# Recognition of a Bacteroidales SMI1/KNR4 family protein by a nanobody

The surface this nanobody covers on its target, an SMI1/KNR4 family protein from Bacteroidales, is built from loops, strands and helices and is rich in acidic and aromatic side chains. All structures and binding changes here come from a computational model that scores predicted interfaces; none is measured.

Target: MEQSIPNLFEIVYSNVGGTKYNVEEQKYMDFIPGFLLIHIDEWISHYRKLAQITNNIYFPILCNYSSDYIAMNGLTGEICEIFHDEESIGVLFKDSNHFFKTLVANYKNNVYFLDDDGYLDYDEDKEYEVASQLNPDVAYWKI

Starting nanobody: DVQLQASGGGSVQAGGSLRLSCVASQNVYKFRYPGWYRQVPGSQRERVALIRRRIITYAGSVEGRFTISRDNAKNSIYLQMNNLKPEDSAVYYCRALRRYYYWGQGTQVTVSS

Predicted starting complex, target first:
Amino acid sequence: MEQSIPNLFEIVYSNVGGTKYNVEEQKYMDFIPGFLLIHIDEWISHYRKLAQITNNIYFPILCNYSSDYIAMNGLTGEICEIFHDEESIGVLFKDSNHFFKTLVANYKNNVYFLDDDGYLDYDEDKEYEVASQLNPDVAYWKI
Amino acid sequence: DVQLQASGGGSVQAGGSLRLSCVASQNVYKFRYPGWYRQVPGSQRERVALIRRRIITYAGSVEGRFTISRDNAKNSIYLQMNNLKPEDSAVYYCRALRRYYYWGQGTQVTVSS
Repeated sequence: MEQSIPNLFEIVYSNVGGTKYNVEEQKYMDFIPGFLLIHIDEWISHYRKLAQITNNIYFPILCNYSSDYIAMNGLTGEICEIFHDEESIGVLFKDSNHFFKTLVANYKNNVYFLDDDGYLDYDEDKEYEVASQLNPDVAYWKI
Repeated sequence: DVQLQASGGGSVQAGGSLRLSCVASQNVYKFRYPGWYRQVPGSQRERVALIRRRIITYAGSVEGRFTISRDNAKNSIYLQMNNLKPEDSAVYYCRALRRYYYWGQGTQVTVSS
């Protein structure tokens, strides 16, 4: 397998174990707005489900409760947004390094914030501004 | 939990217009991926319109006739349906996403020729 996949998983899971489904404070479970970090114990199940949805090799990273994913394309290393009920797949980041840098920048620039109910929310205009600056070659952020 | 209340359905002649509304019961400034779906009895629910960040997607059969919009201050999404056709007759469901997909109870649209 390509070396970028092991490095991403090592960085993420060496710092956190992921989010388990039955945490006490469910409103604080999101890793980014609308998506949970897949727990390492559940990863194989999500990998298999994602393979069925896409008929391709994707390495899942984040999910929601409805089988939508942020995942790495196993062939290209691109980080993609995959909705179970959409045929088109959105490329969000060229690789895991750009994904991680953009994630950190979004937190530092308050693109992500807690809403009045304690859920992680985001400022879409700031998200596009930050992401397009850090990912100038990714068409998704130029709209 | 989050409750979505759909309204605005009814009976209309072909060529007419309707405007559907869906109001959320909580402070759900969080209609992140709001959408409208419709279902004819015996068929699966199909997507009509979806807002995904800056991308709006319509089913091909309604493109140019239907418009989805969102008013976050009112915790509401809307579907403006123009030039209605009999094949648009269905129960229309609104949907929102936070961690789960939440569905409204549906509102019936009936278009007669």

Numbering runs sequentially along each chain, not by an antibody scheme. Mutations are always in the binder, and each variant is compared with the parent, the best design up to that point.

1. With p.Arg99Tyr in CDR3, the variant scores above the parent and replaces it. Arginine forms a salt bridge with target Asp30. Tyrosine packs against that residue instead, while keeping the hydrogen bond to the target's Gln26 backbone and the packing on its Lys27, Tyr65 and Tyr119. A positive charge appears unnecessary here.

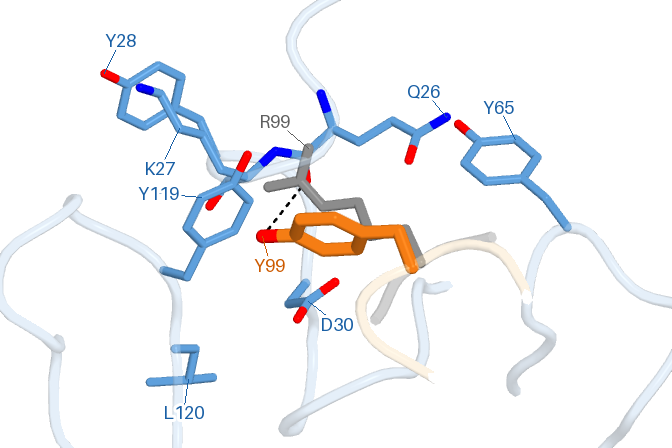
Position 99 in p.Arg99Tyr near target Gln26, Asp30, Tyr65 and Tyr119, with the old side chain gray, the new one orange and target residues blue. These views use one predicted model apiece and draw its polar contacts as dashes; the description keeps to bonds found in a majority of the models.

2. The p.Tyr99Met variant scores about level with the parent, which stays. Methionine gives up the hydrogen bond to target Gln26, but lies against target Met29, Leu36 and Tyr65 and pairs backbone to backbone with the last. One set of contacts seems to substitute for another.

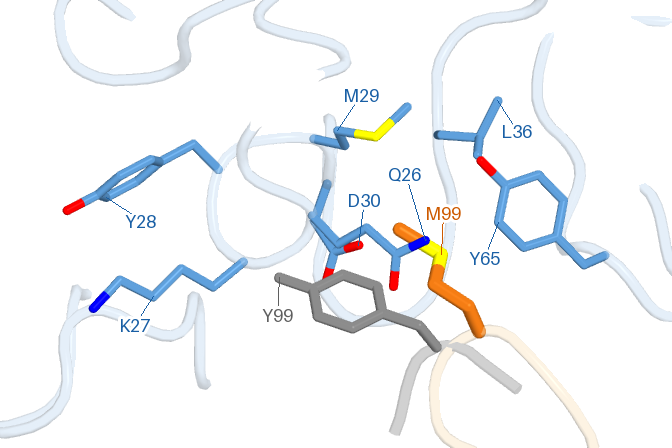
The p.Tyr99Met site with target Gln26, Met29, Leu36 and Tyr65.

3. Combining p.Arg54His in CDR2 with p.Arg95Ser in CDR3 yields a variant that scores far below the parent. The model cannot place it reliably on the target. In the parent, these arginines form salt bridges with target Asp125 and Asp85, respectively. Losing those charges is a plausible cause, though their shares cannot be separated.

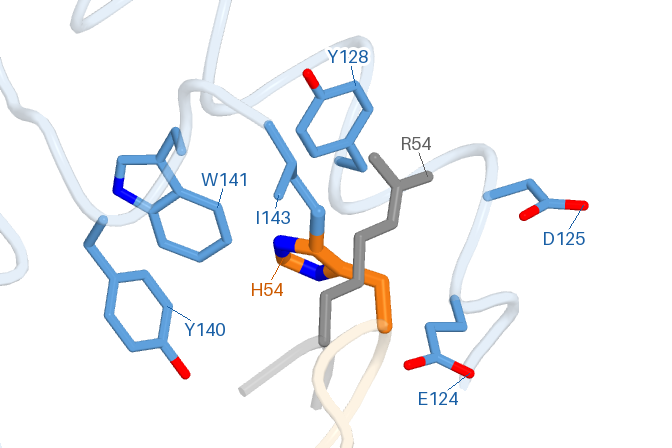
The p.Arg54His site with target Asp125, Tyr128 and Ile143.

4. The CDR3 mutation p.Tyr101Phe scores below the parent. The ring still rests on target Ser66 and Asp68, but the hydrogen bond to Asp68 and the contact with target His84 disappear. Despite new hydrogen bonds elsewhere, the tyrosine hydroxyl seems to be missed.

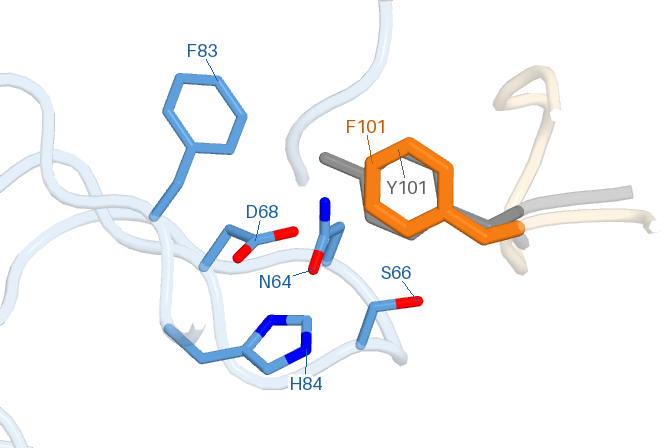
The p.Tyr101Phe site with target Ser66, Asp68 and His84.

5. For p.Arg95Lys, the variant scores below the parent. The salt bridge to target Asp85 vanishes, and lysine finds no lasting partner. Since charge is conserved, arginine's longer reach and forked guanidinium group probably matter.

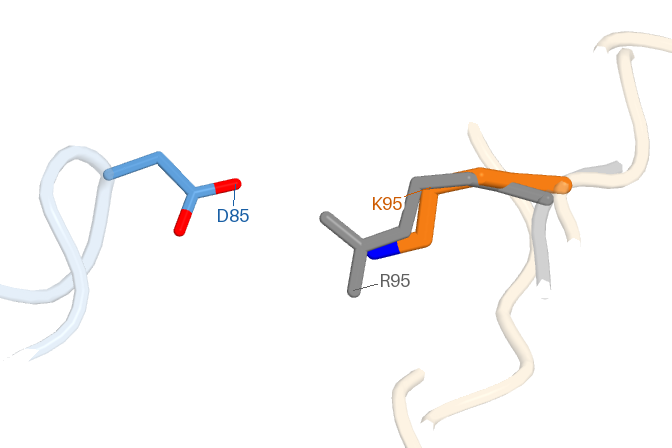
The p.Arg95Lys site with target Asp85.

6. Together, p.Ile55Leu in CDR2 and p.Tyr101Ser score below the parent. Leucine keeps the contact with target Ile143 but leaves target Tyr140. Serine retains none of the ring's packing or its bond to target Asp68, making only a backbone hydrogen bond to target Ser66. Either loss could contribute.

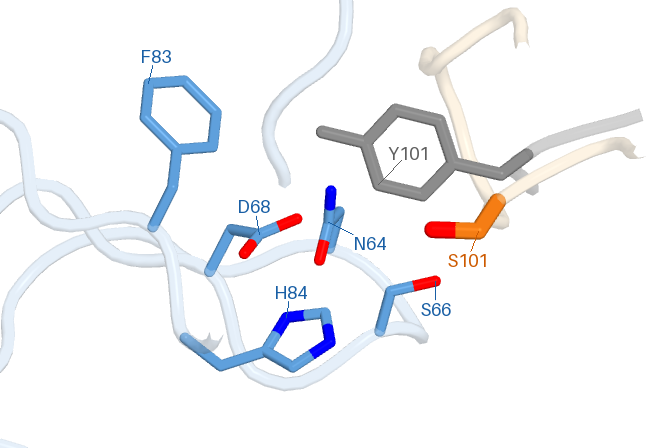
The p.Tyr101Ser site with target Ser66, Asp68 and His84.

7. The p.Arg54Thr variant scores far below the parent, and its binding position is uncertain. Arginine pairs with target Asp125, lies along target Tyr128 and Ile143, and hydrogen-bonds to the backbone of that terminal isoleucine. Short, neutral threonine presumably cannot span these partners.

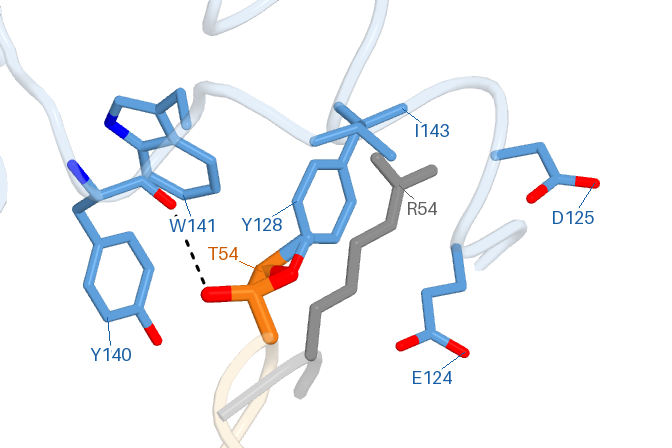
The p.Arg54Thr site with target Asp125, Tyr128 and Ile143.

8. Introducing p.Tyr99Asp gives a variant that scores above the parent and takes its place. Of tyrosine's broad set of contacts, only packing on target Tyr119 remains, while binder Arg98 gains a salt bridge to target Asp117. That bridge may help, but the contacts do not readily explain the gain.

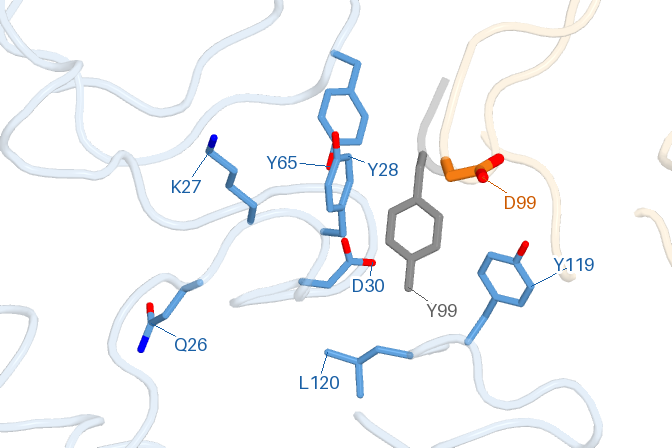
The p.Tyr99Asp site with target Gln26, Asp30, Tyr65 and Tyr119.

9. In CDR1, p.Arg32Tyr scores below the parent. Arginine forms a salt bridge with target Asp121 and a hydrogen bond to the target's Pro33 backbone; tyrosine merely grazes target Pro33 and Leu120. Binder Lys30 and Arg98 each lose a salt bridge too. In this setting, the ring apparently offers little in return.

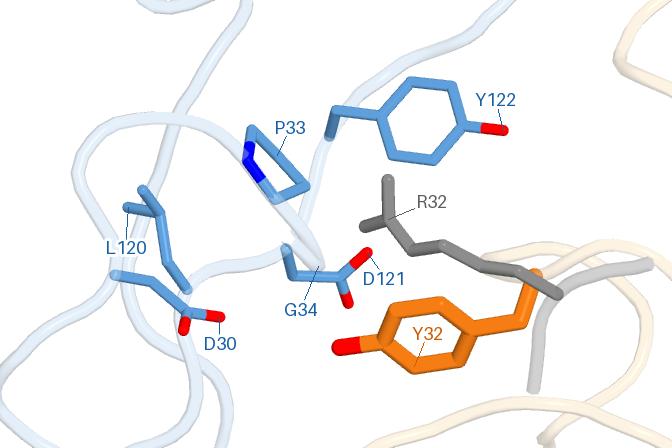
The p.Arg32Tyr site with target Pro33, Leu120 and Asp121.

10. A variant carrying p.Arg32Gly and, in CDR3, p.Arg98Phe scores far below the parent. No trustworthy complex is predicted. The parent's two arginines engage target Asp121, Asp115 and Asp117, so removing both may leave this acidic stretch poorly complemented. Neither mutation can be blamed alone.

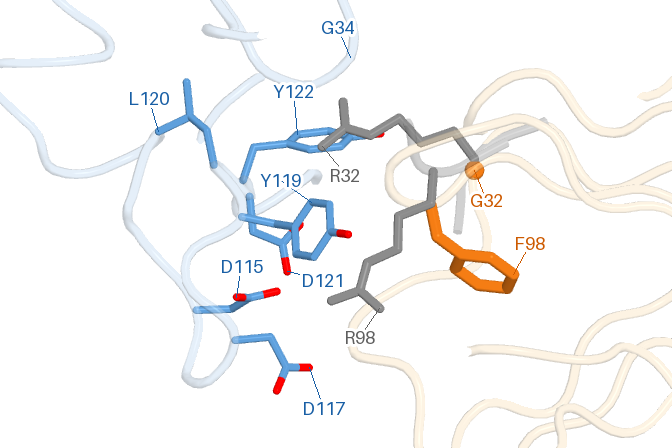
The p.Arg32Gly, p.Arg98Phe variant laid onto the parent's pose, with target Asp115, Asp117 and Asp121.

11. With p.Arg53Asn in CDR2, the design scores below the parent. Asparagine preserves packing on target Tyr128 and Tyr140 and the hydrogen bond to the latter, but loses salt bridges to target Glu81 and Glu127. That may be the cost in this parent, even though binder Arg32 picks up Glu127.

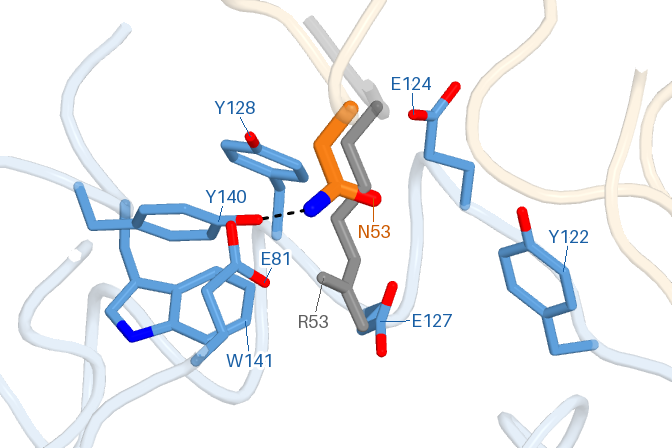
The p.Arg53Asn site with target Glu81, Glu127, Tyr128 and Tyr140.

12. Tried again, now in the parent bearing Asp99, p.Arg54Thr scores far below it. Once more the model finds no dependable placement. The repeat strengthens the inference that arginine's contacts with target Asp125, Tyr128 and Ile143 anchor the binder.

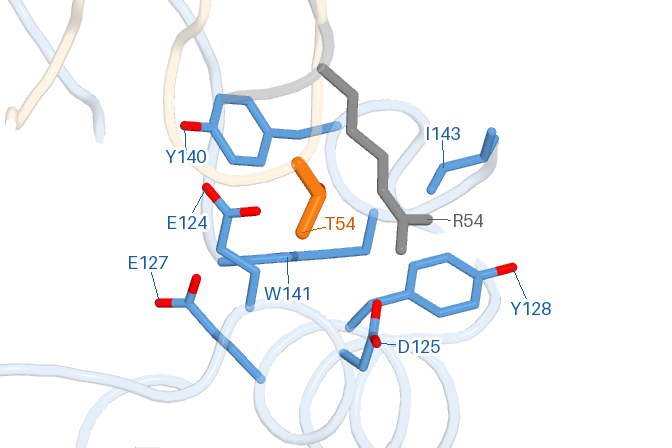
The p.Arg54Thr site with target Asp125, Glu127, Tyr128 and Ile143.

13. The CDR2 variant p.Arg52Lys scores below the parent. Lysine still packs on target Phe83 but drops the hydrogen bond to target Ser88, and binder Lys30 parts from target Asp115. Guanidinium offers more hydrogen-bond donors than an amine, which may suit this site.

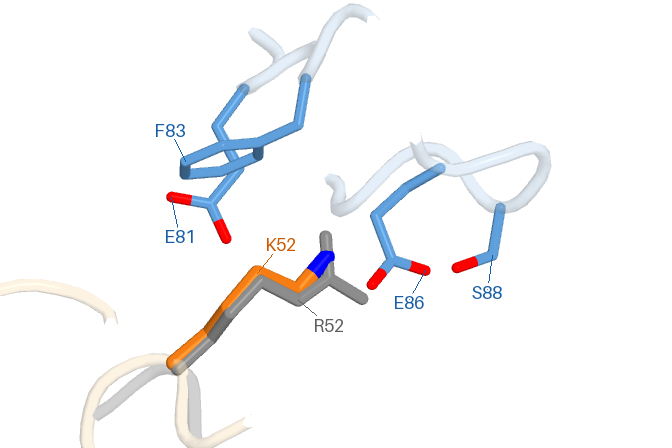
The p.Arg52Lys site with target Glu81, Phe83 and Ser88.

14. Paired in CDR1, p.Arg32Tyr and p.Tyr33Leu score above the parent, and both are kept. The binder shifts on the target. Tyr32 now packs on target Phe35 and Phe83 and retains the bond to the target's Pro33 backbone, while binder Lys30 takes over the salt bridge to target Asp121. Leu33 stays on Phe83 but loses the hydrogen bond to target Glu81. Since Tyr32 alone was unfavorable, the smaller neighbor may make room for it; Leu33 was not tested alone.

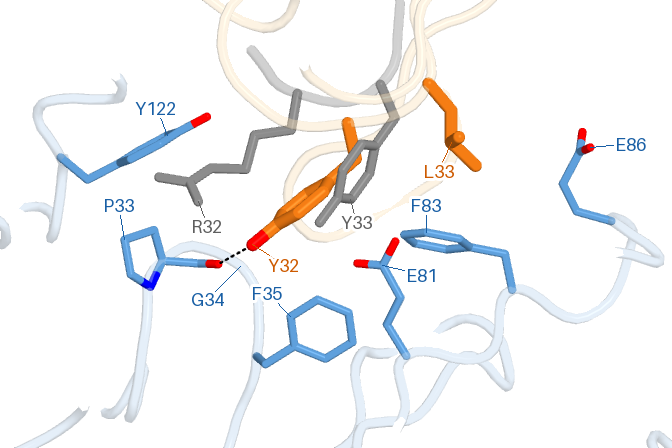
The p.Arg32Tyr and p.Tyr33Leu sites with target Pro33, Phe35, Glu81 and Phe83.

15. The combination of p.Tyr29His in CDR1 and p.Arg52Ile scores below the parent. Histidine only brushes target Asp121, where tyrosine had no consistent contact. Isoleucine keeps target Phe83 but forfeits the salt bridge to target Glu81 and the bond to the target's Ser88 backbone. This fits a polar role for position 52, though histidine may share the blame.

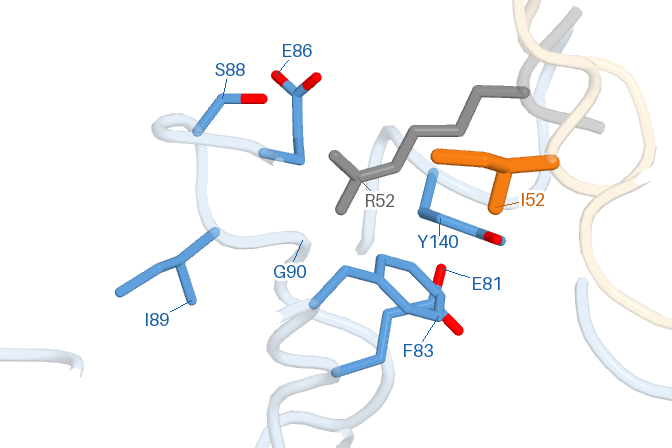
The p.Arg52Ile site with target Glu81, Phe83 and Ser88.

16. The p.Tyr32Gln variant scores below the parent. Glutamine still meets target Phe35 and Phe83, and its hydrogen bond goes to the target's Gly34 backbone instead of Pro33. With Leu33 alongside, an aromatic ring probably fits these phenylalanines better than an amide does.

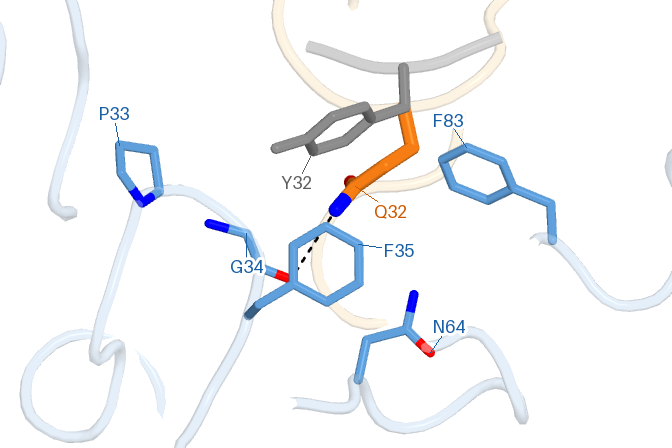
The p.Tyr32Gln site with target Pro33, Gly34, Phe35 and Phe83.

17. With p.Arg53Gly and p.Asp99Tyr, the variant scores above the parent and succeeds it. Glycine surrenders the salt bridge to target Glu127 and hydrogen bonds to target Tyr122 and Tyr140. Where aspartate had only a backbone pairing with target Tyr65, tyrosine adds hydrogen bonds to target Asp30 and Ser66 and packs on target Gly34, Tyr65 and Tyr119. Credit cannot be divided, and earlier results at both positions suggest that context matters.

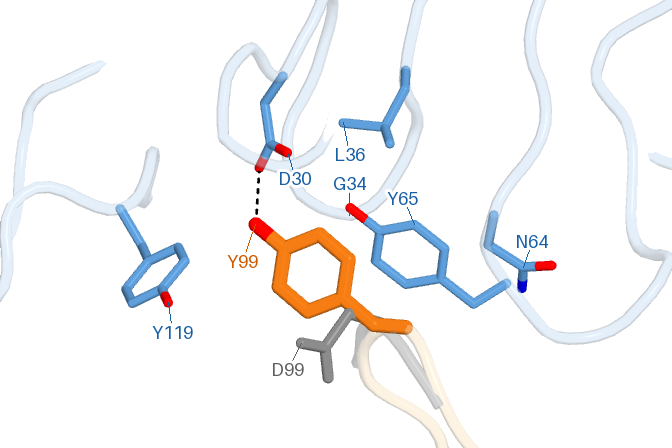
The p.Asp99Tyr site with target Asp30, Gly34, Tyr65 and Tyr119.

This last variant is the best overall. Carrying p.Arg32Tyr, p.Tyr33Leu, p.Arg53Gly and p.Arg99Tyr, it scores far above the starting nanobody, with a confidently predicted interface.

Final nanobody: DVQLQASGGGSVQAGGSLRLSCVASQNVYKFYLPGWYRQVPGSQRERVALIRGRIITYAGSVEGRFTISRDNAKNSIYLQMNNLKPEDSAVYYCRALRYYYYWGQGTQVTVSS

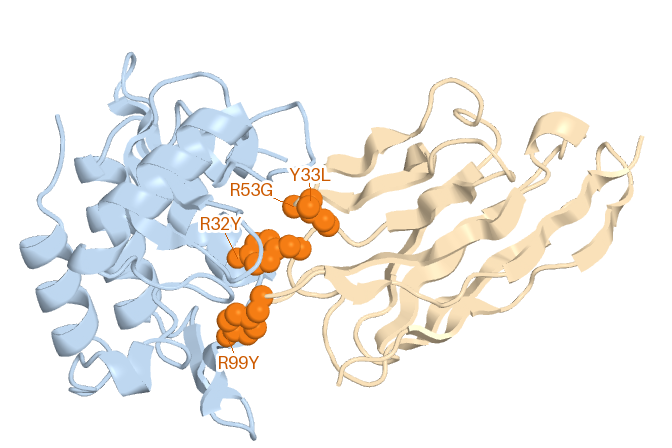
The whole final complex, with the target pale blue, the binder pale orange and side chains that differ from the start as orange spheres.

For this target, the predictions favor arginine at three binder positions: 54, facing target Asp125, Tyr128 and Ile143; 95, facing target Asp85; and 52, facing target Glu81, Phe83 and Ser88. They also favor binder Tyr101, with its hydroxyl on target Asp68, and the binder pair Tyr32 and Leu33 against the target's Phe35 and Phe83 patch. Binder Lys30 and Arg47 make further salt bridges, to target Asp121 and Glu86, but were never varied.

Positive charge is not needed everywhere. Binder position 99 accepts tyrosine, methionine or aspartate, and position 53 can be glycine when Tyr99 accompanies it. The changes to avoid in the binder, on these predictions, are shortening Arg54, substituting lysine at 52 or 95, removing the Tyr101 hydroxyl, introducing Tyr32 without Leu33, and stripping the charges from 32 and 98 together.